# Fitting an antibody to the strand edge of a CesT family chaperone

An exposed strand edge beside a hydrophobic patch poses two chemical problems at once. Its backbone needs precisely placed hydrogen-bond partners, while the nonpolar side chains nearby need a complementary shape to cover them. The site studied here, on a CesT family type III secretion system chaperone from Pseudomonas entomophila, combined these features with loops bearing charged residues.

Target sequence: MKSVFYSEVLRLHEHVGLSYEGSARDLDFAISVDGKFSVRLTECPTDYLVMSSVLSEVRADLALSLMRLNLVDEVASQYVFAVTSAGERLVIWRRMSEEDLKHHSLRDVFDEFADKCDAVLVGLNAPCC

Starting antibody Fv: VH: QVQLQQPGAELVKPGASVKMSCKASGYTFTRSFMTWVKQRPGQGLEWIGDINAGDGKTNYNEKFKSKATLTVDTSSSTAYMQLRSLTSEDSAVYYCARYNGSGKYILDPIMYWGQGTSVTVSS VL: DIVLTQSPVSLAVSLGQRATISCRASESVDKFGDDLMYWYQQKPGQAPKLLIYRASKLKSGIPARFSGSGSRTDFTLTIHPVEADDVATYYCQQLKETPWTFGGGTKLEIK

Backbone model:
Amino acid sequence: MKSVFYSEVLRLHEHVGLSYEGSARDLDFAISVDGKFSVRLTECPTDYLVMSSVLSEVRADLALSLMRLNLVDEVASQYVFAVTSAGERLVIWRRMSEEDLKHHSLRDVFDEFADKCDAVLVGLNAPCC
Amino acid sequence: QVQLQQPGAELVKPGASVKMSCKASGYTFTRSFMTWVKQRPGQGLEWIGDINAGDGKTNYNEKFKSKATLTVDTSSSTAYMQLRSLTSEDSAVYYCARYNGSGKYILDPIMYWGQGTSVTVSS
Amino acid sequence: DIVLTQSPVSLAVSLGQRATISCRASESVDKFGDDLMYWYQQKPGQAPKLLIYRASKLKSGIPARFSGSGSRTDFTLTIHPVEADDVATYYCQQLKETPWTFGGGTKLEIK
């Protein structure tokens, strides 16, 4: 039995010019982008595919500002900002159900997520306003 | 599945050049990087460089930049390494190893190794 | 360049006992939240065989008696219980940044 997740993962790899060589079940892989960050995709037991990236060390003076990015203000915003379990690195993640992938291809979601990661990294390195 | 076929041995004279092959099968050759590693007898492993099989771009360890030239022939799914100005210090086993990547993107870096080519430089 | 220092250079272990091999990096091999440290087994006349990838992940087909642990700069390969087939040289490798570098190797023998 091939899931919608597996089919979409194959299409994502074709889109970025890679060949997926992993299991059709319990999807867990990472794609490095421009040597700047890595996007990890993990299939969770609750029928979600989670897309995540560990970005940079967290500065204490930015922690509150980062938490404000999690405010619910739009239905389309599905990004979550967090810290690693050791508490020292910024993580951005989102999840997708099979129903979500009926309306948005995984490759489009990946491109949007990667653009978001890049924008966050640029913002973190910018001079303070 | 992934298979990398290398010739077993090369006997060459000091000052000459040698070009060795690494023929790939079991995957899409142009969606990969081919890397090369040197191992002298009883010694450790040294990374020489890699080549993007999709576009031919190379990245060399500075130590080997004047010694090695990496190329690919996509029509035969074969990577090549040429070593020039051979000395006794070039006597070693040379491995090719592959990882999955396409320019901007690299998938889970895991290397798959060939069995190596033993190069002996003697007069 | 990231220098990897393995210890011991060699060790002898009785069958059924535990072998512990250390690899210490001159700087962190963490990249994007993954420790890009790899362990290989090499027998004479053979290519390196991958045992452990990303510090602690067991390669498919490798017996569970091999395990990897550690983070950032300090890593350990553990073999328990040691079997006769484990006589080999073991190498660590980092893939955090080029040049890719290897440890100097650890030779395991049965006493």

The structures and the effect of every edit were computed, not measured. Residues are numbered sequentially along each chain, without an antibody numbering scheme. Each mutant was made from the running best, initially the starting Fv, and compared with it.

## 1. Heavy-chain N100M/Y105W

The N100M/Y105W mutant was expected to be a far weaker binder and was dropped. Heavy-chain N100 had hydrogen-bonded to the backbone of target S19, while Y105 had rested against target V16, L18, I31, V33 and F110. The mutant could not be placed reliably on the target. Losing the amide or enlarging the ring could have been responsible.

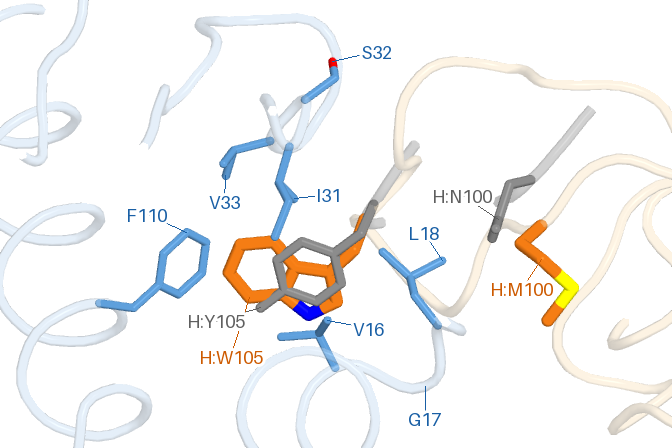
Heavy-chain N100M/Y105W, with old side chains in gray, new ones in orange, and target residues including V16, L18, I31 and F110 in blue. These views use one predicted model apiece and draw its polar contacts as dashes; the description keeps to bonds found in a majority of the models.

## 2. Heavy-chain G101I

G101I was predicted to diminish binding sharply, so glycine stayed. Heavy-chain G101 had only grazed target L18, yet isoleucine left no dependable complex. That contact explained little, but the loop may have needed glycine's small size or backbone freedom.

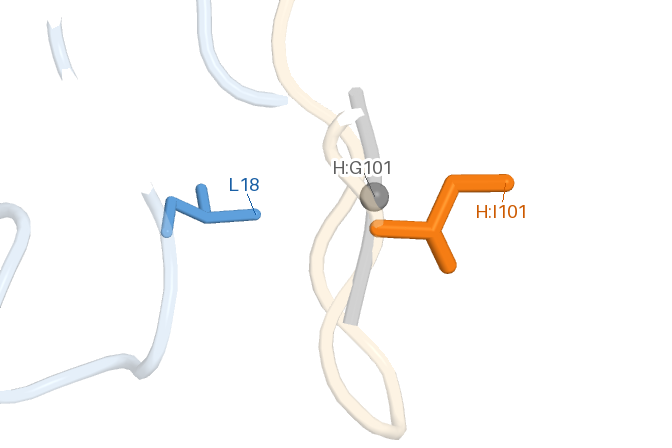
Heavy-chain G101I beside target L18.

## 3. Heavy-chain R31E/S102A

With R31E/S102A, the Fv was expected to be a weaker binder, and the pair was set aside. Heavy-chain R31 had formed a salt bridge with target E14, lain against G17 and L18, and hydrogen-bonded to the L18 backbone. Glutamate merely brushed G17. Heavy-chain A102 lost serine's packing and hydrogen bond to target G17, although heavy-chain Y112 gained both kinds of contact with target E21. Placing a negative charge near target E14 was a plausible cost.

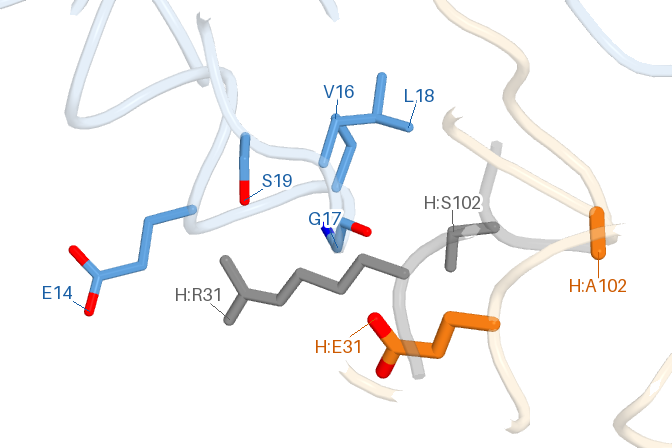
Heavy-chain R31E/S102A near target E14, G17 and L18.

## 4. Heavy-chain Y105K

Y105K was predicted to diminish binding and was not kept. Lysine still reached target V16, L18 and I31, but not V33 or F110. Heavy-chain K104 also lost its salt bridge to target D34, and heavy-chain L107 lost contact with target L18. A slender, charged side chain probably covered this hydrophobic patch less well than a broad ring.

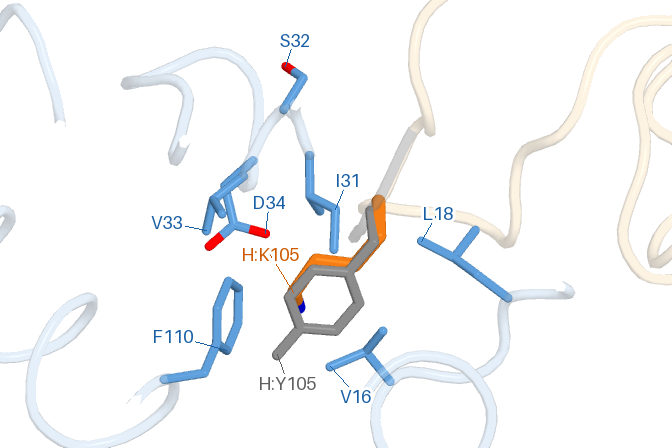
Heavy-chain Y105K among target V16, L18, I31, V33 and F110.

## 5. Heavy-chain Y27R/N100D

Combining Y27R and N100D was expected to give a much weaker binder, leaving the running best unchanged. Heavy-chain Y27 had made only glancing contact with target E21, and heavy-chain N100 had bonded to the target S19 backbone. No trustworthy arrangement emerged afterward. Aspartate lacks asparagine's side-chain hydrogen-bond donor and might have repelled E21, but its effect was not isolated.

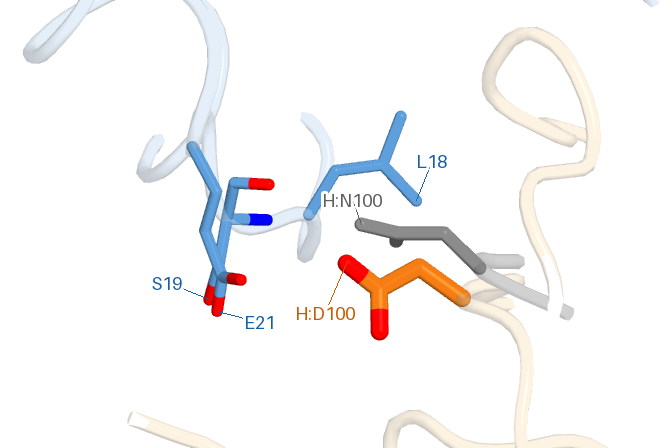
Heavy-chain N100D near target L18, S19 and E21.

## 6. Heavy-chain R31N/S102A

R31N/S102A was predicted to boost binding and became the running best. Heavy-chain N31 gave up arginine's contacts with target E14 and L18, but lay against G17 and hydrogen-bonded to its backbone. Heavy-chain A102 touched the same glycine without serine's hydrogen bond. Elsewhere, heavy-chain Y112 gained a hydrogen bond to target E21, and light-chain K57 met target D28.

Mutant 3 also carried S102A, so the comparison favored asparagine over glutamate at position 31, perhaps because a neutral amide suited the exposed backbone. The gain over the start could not be assigned to either edit alone.

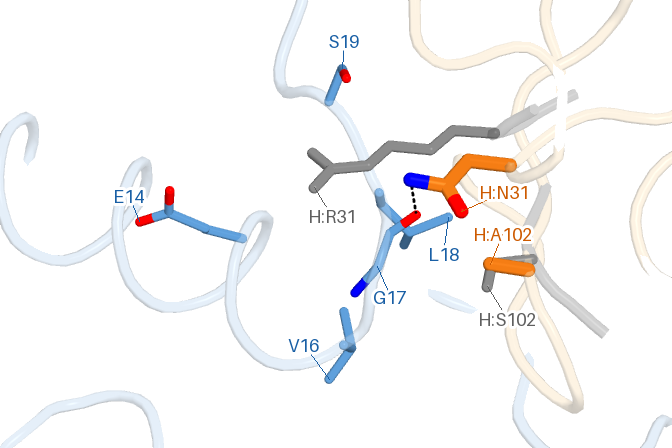
Heavy-chain R31N/S102A near target E14, G17 and L18.

## 7. Heavy-chain K104Y

K104Y was expected to make a far weaker binder, so lysine was retained. Heavy-chain K104 had leaned on target V33 and D34 and shared a backbone hydrogen bond with D34. With tyrosine, the Fv's position became uncertain. Tyrosine could in principle make the same backbone bond, which suggested that lysine's flexibility or positive charge mattered beside the acidic D34.

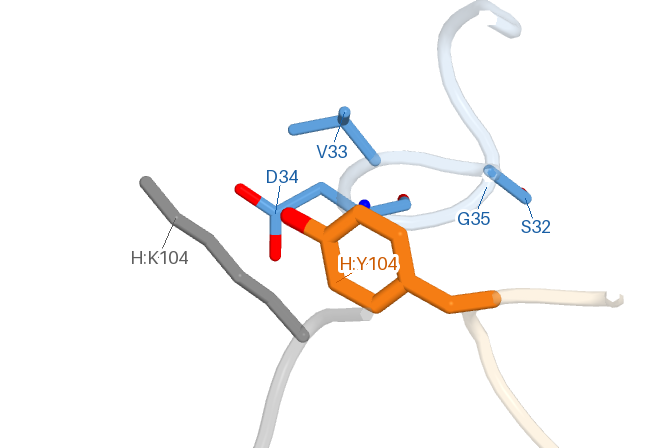
Heavy-chain K104Y, overlaid on the earlier design's pose, beside target S32, V33, D34 and G35.

## 8. Heavy-chain Y105Q/D108Y

The Y105Q/D108Y pair was predicted to diminish binding greatly and was discarded. Heavy-chain Y105 had covered the hydrophobic patch, while D108 had hydrogen-bonded to the target A30 backbone through both its backbone and its side chain. The new contacts could not be read with confidence. Either a polar glutamine on the patch or a bulky ring at the strand edge might have disturbed the fit.

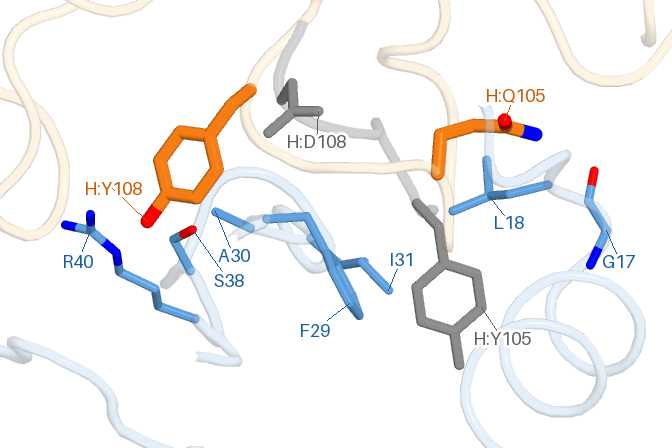
Heavy-chain Y105Q/D108Y, overlaid on the earlier design's pose, near target L18, F29, A30 and I31.

## 9. Heavy-chain G101Y/K104Y

A much weaker binder was expected from G101Y/K104Y, and neither edit was kept. Heavy-chain G101 had skimmed target L18, and K104 had engaged target V33 and D34, but the mutant had no reliable placement. Because K104Y alone had already done large damage, this result said little about position 101.

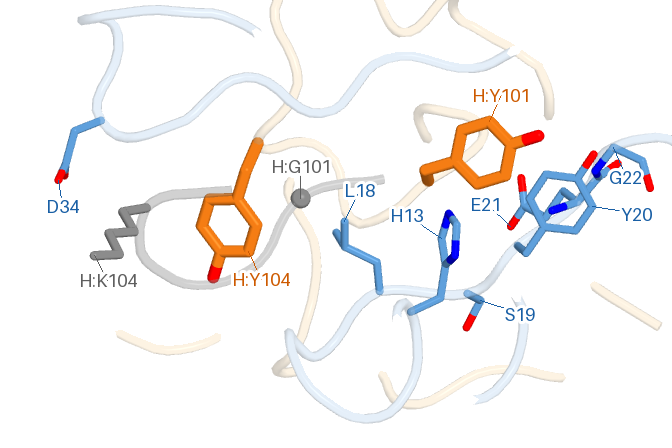
Heavy-chain G101Y/K104Y, overlaid on the earlier design's pose, near target L18, S19, E21 and D34.

## 10. Heavy-chain Y105A and light-chain D30N

Y105A/D30N was predicted to diminish binding severely and was rejected. It removed both the heavy-chain ring on the hydrophobic patch and the light-chain charge that had paired with target R89. No convincing complex remained, and the two likely costs could not be separated.

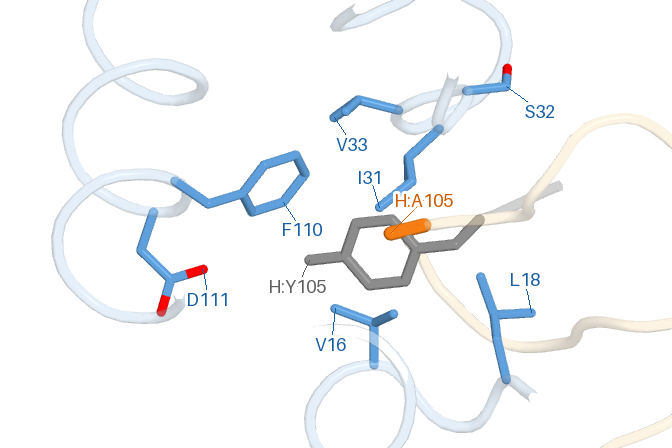
Heavy-chain Y105A among target V16, L18, I31, V33 and F110.

## 11. Heavy-chain K104D and light-chain F32M

The K104D/F32M mutant was expected to be a far weaker binder, so the running best stood. Heavy-chain K104 had adjoined target V33 and D34, and light-chain F32 had spread across target G35, K36, F37 and S38. The mutant's contacts were uncertain. Repulsion between the new aspartate and target D34 was one possible cause, and loss of the flat aromatic surface was another.

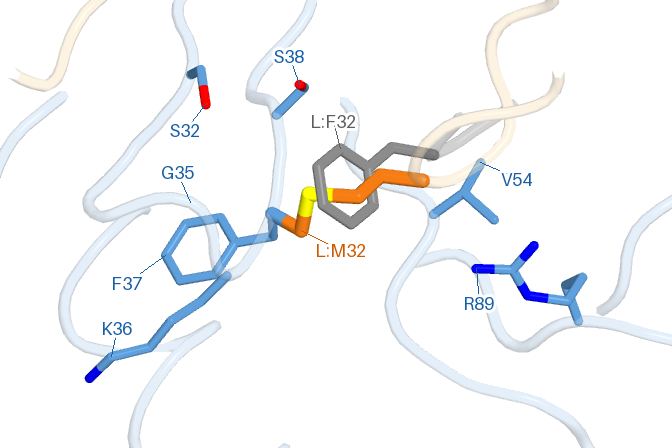
Light-chain F32M beside target G35, K36, F37 and S38.

## 12. Heavy-chain N100Q

N100Q was predicted to boost binding, and it joined R31N/S102A in the running best. Just before this edit, heavy-chain N100 had touched target L18 and hydrogen-bonded to both the S19 backbone and E21. Glutamine kept both bonds and rested against S19 instead. Its extra methylene may have let the same amide reach its partners more comfortably. The gain came even though heavy-chain N31 and Y105 lost their packing against target G17 and L18, respectively.

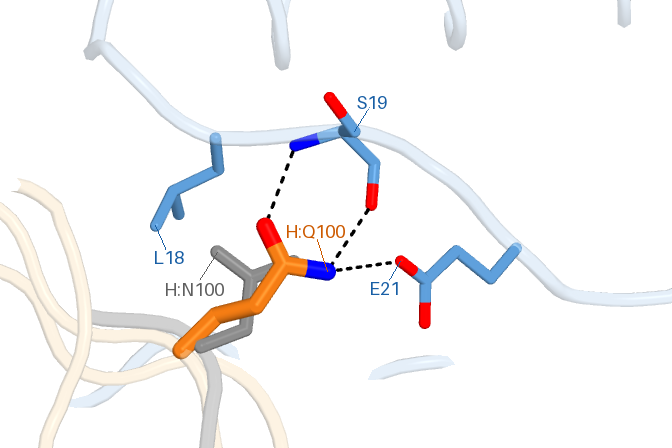
Heavy-chain N100Q near target L18, S19 and E21.

## 13. Heavy-chain Q100Y

With Q100Y, the Fv was expected to be a much weaker binder, and glutamine stayed. The hydrogen bonds from heavy-chain Q100 to target S19 and E21 gave way to a poorly defined complex. A rigid ring probably could not reproduce the amide's geometry.

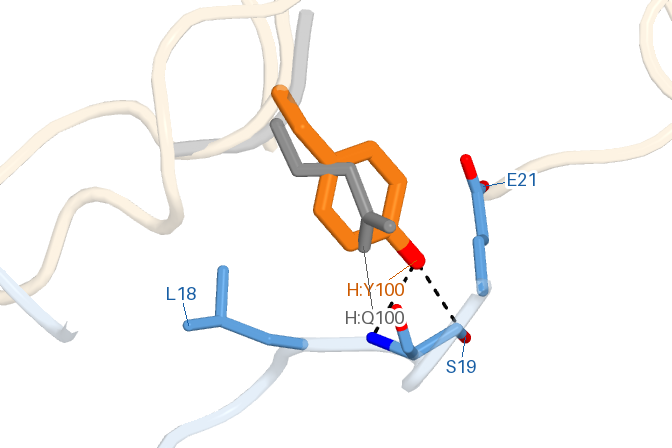
Heavy-chain Q100Y near target L18, S19 and E21.

## 14. Heavy-chain Q100N/L107V

Q100N/L107V was predicted to diminish binding sharply and was not carried forward. Heavy-chain N100 kept only the bond to the target S19 backbone. Heavy-chain L107 had contacted target H13, L18 and F29, whereas valine met L18 and I31. A salt bridge from heavy-chain K104 to target D34 and contact between heavy-chain D108 and target F29 returned without compensating. The reversion undid a favorable edit, and valine's shorter reach may have added to the loss.

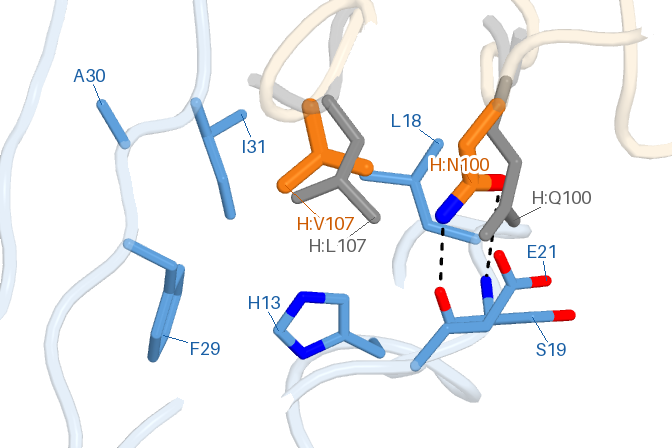
Heavy-chain Q100N/L107V near target H13, L18, S19, E21, F29 and I31.

## 15. Heavy-chain D108I and light-chain F32T

D108I/F32T was expected to yield a far weaker binder and was dropped. Heavy-chain I108 touched target A30 and kept the backbone pairing, but lacked aspartate's side-chain hydrogen bond. Light-chain T32 retained contact with target F37 and S38 and added a hydrogen bond to S38, while losing G35 and K36. Heavy-chain Q100 and L107 also lost packing against target S19 and H13, respectively. The new bond apparently could not offset these combined losses.

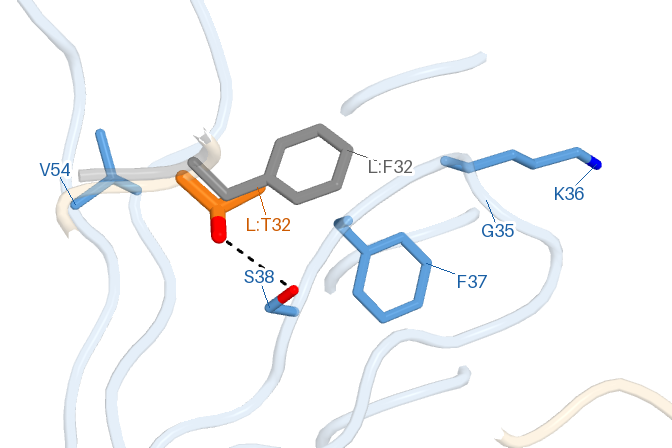
Light-chain F32T beside target G35, K36, F37 and S38.

## 16. Heavy-chain R98K/I106Y

R98K/I106Y was predicted to diminish binding greatly, leaving the running best in place. Heavy-chain R98 had formed a salt bridge with target E21, but lysine found no lasting contact despite having the same charge. Heavy-chain Y106 kept the backbone bond to target S32 and added packing there. Meanwhile, heavy-chain K104 and L107 lost contact with target V33 and F29, respectively, and heavy-chain D108 lost its side-chain bond to target A30. Lysine's shorter reach, a loop shifted by tyrosine, or both could have been responsible.

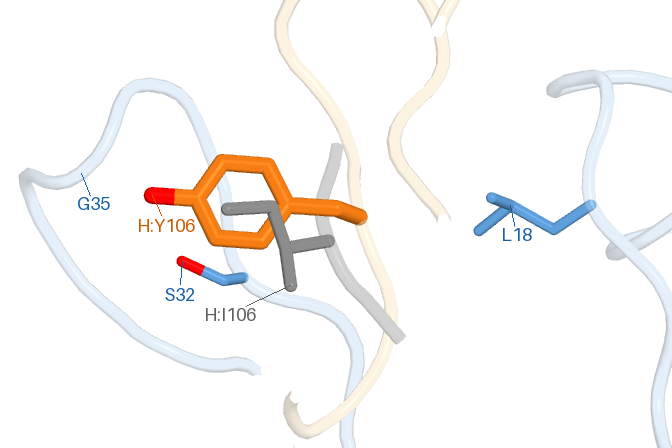
Heavy-chain I106Y near target L18, S32 and G35.

## The final design

The overall best was mutant 12, carrying heavy-chain R31N/N100Q/S102A. It was expected to be a far stronger binder than the starting Fv, and its interface was predicted with confidence.

Final sequence: VH: QVQLQQPGAELVKPGASVKMSCKASGYTFTNSFMTWVKQRPGQGLEWIGDINAGDGKTNYNEKFKSKATLTVDTSSSTAYMQLRSLTSEDSAVYYCARYQGAGKYILDPIMYWGQGTSVTVSS VL: DIVLTQSPVSLAVSLGQRATISCRASESVDKFGDDLMYWYQQKPGQAPKLLIYRASKLKSGIPARFSGSGSRTDFTLTIHPVEADDVATYYCQQLKETPWTFGGGTKLEIK

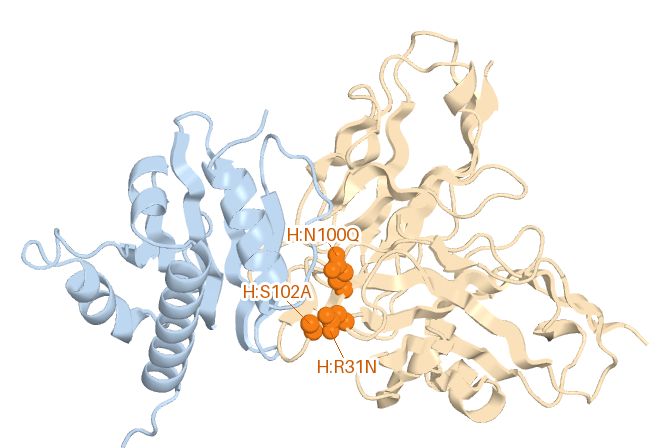
The final complex, with the target in pale blue, the binder in pale orange and the side chains that differ from the start as orange spheres.

## What this target wants from a binder

The predictions favored a heavy-chain loop whose residues 104, 106 and 108 paired backbone to backbone with target D34, S32 and A30. Beside these bonds, they favored an aromatic heavy-chain Y105 and a nonpolar L107 over the hydrophobic patch, with the ring of light-chain F32 across target G35 to S38.

Along the target loop from G17 to E21, the preferred heavy-chain combination had neutral amides at 31 and 100, glycine at 101 and a small alanine at 102. The best model also kept heavy-chain K104 beside target D34, and paired heavy-chain R98 with target E21 and light-chain D30 with target R89. Light-chain D34 formed a salt bridge with target R40, as did light-chain R54 and K57 with target D28, though those light-chain positions were never edited.

Single edits argued against tyrosine at heavy-chain 100 or 104, isoleucine at 101 and lysine at 105. Paired edits suggested, less directly, avoiding new acidic residues near target E14, E21 or D34, and avoiding smaller replacements for the main nonpolar side chains. Overall, the predictions favored well-placed amides around an intact hydrophobic center over added bulk.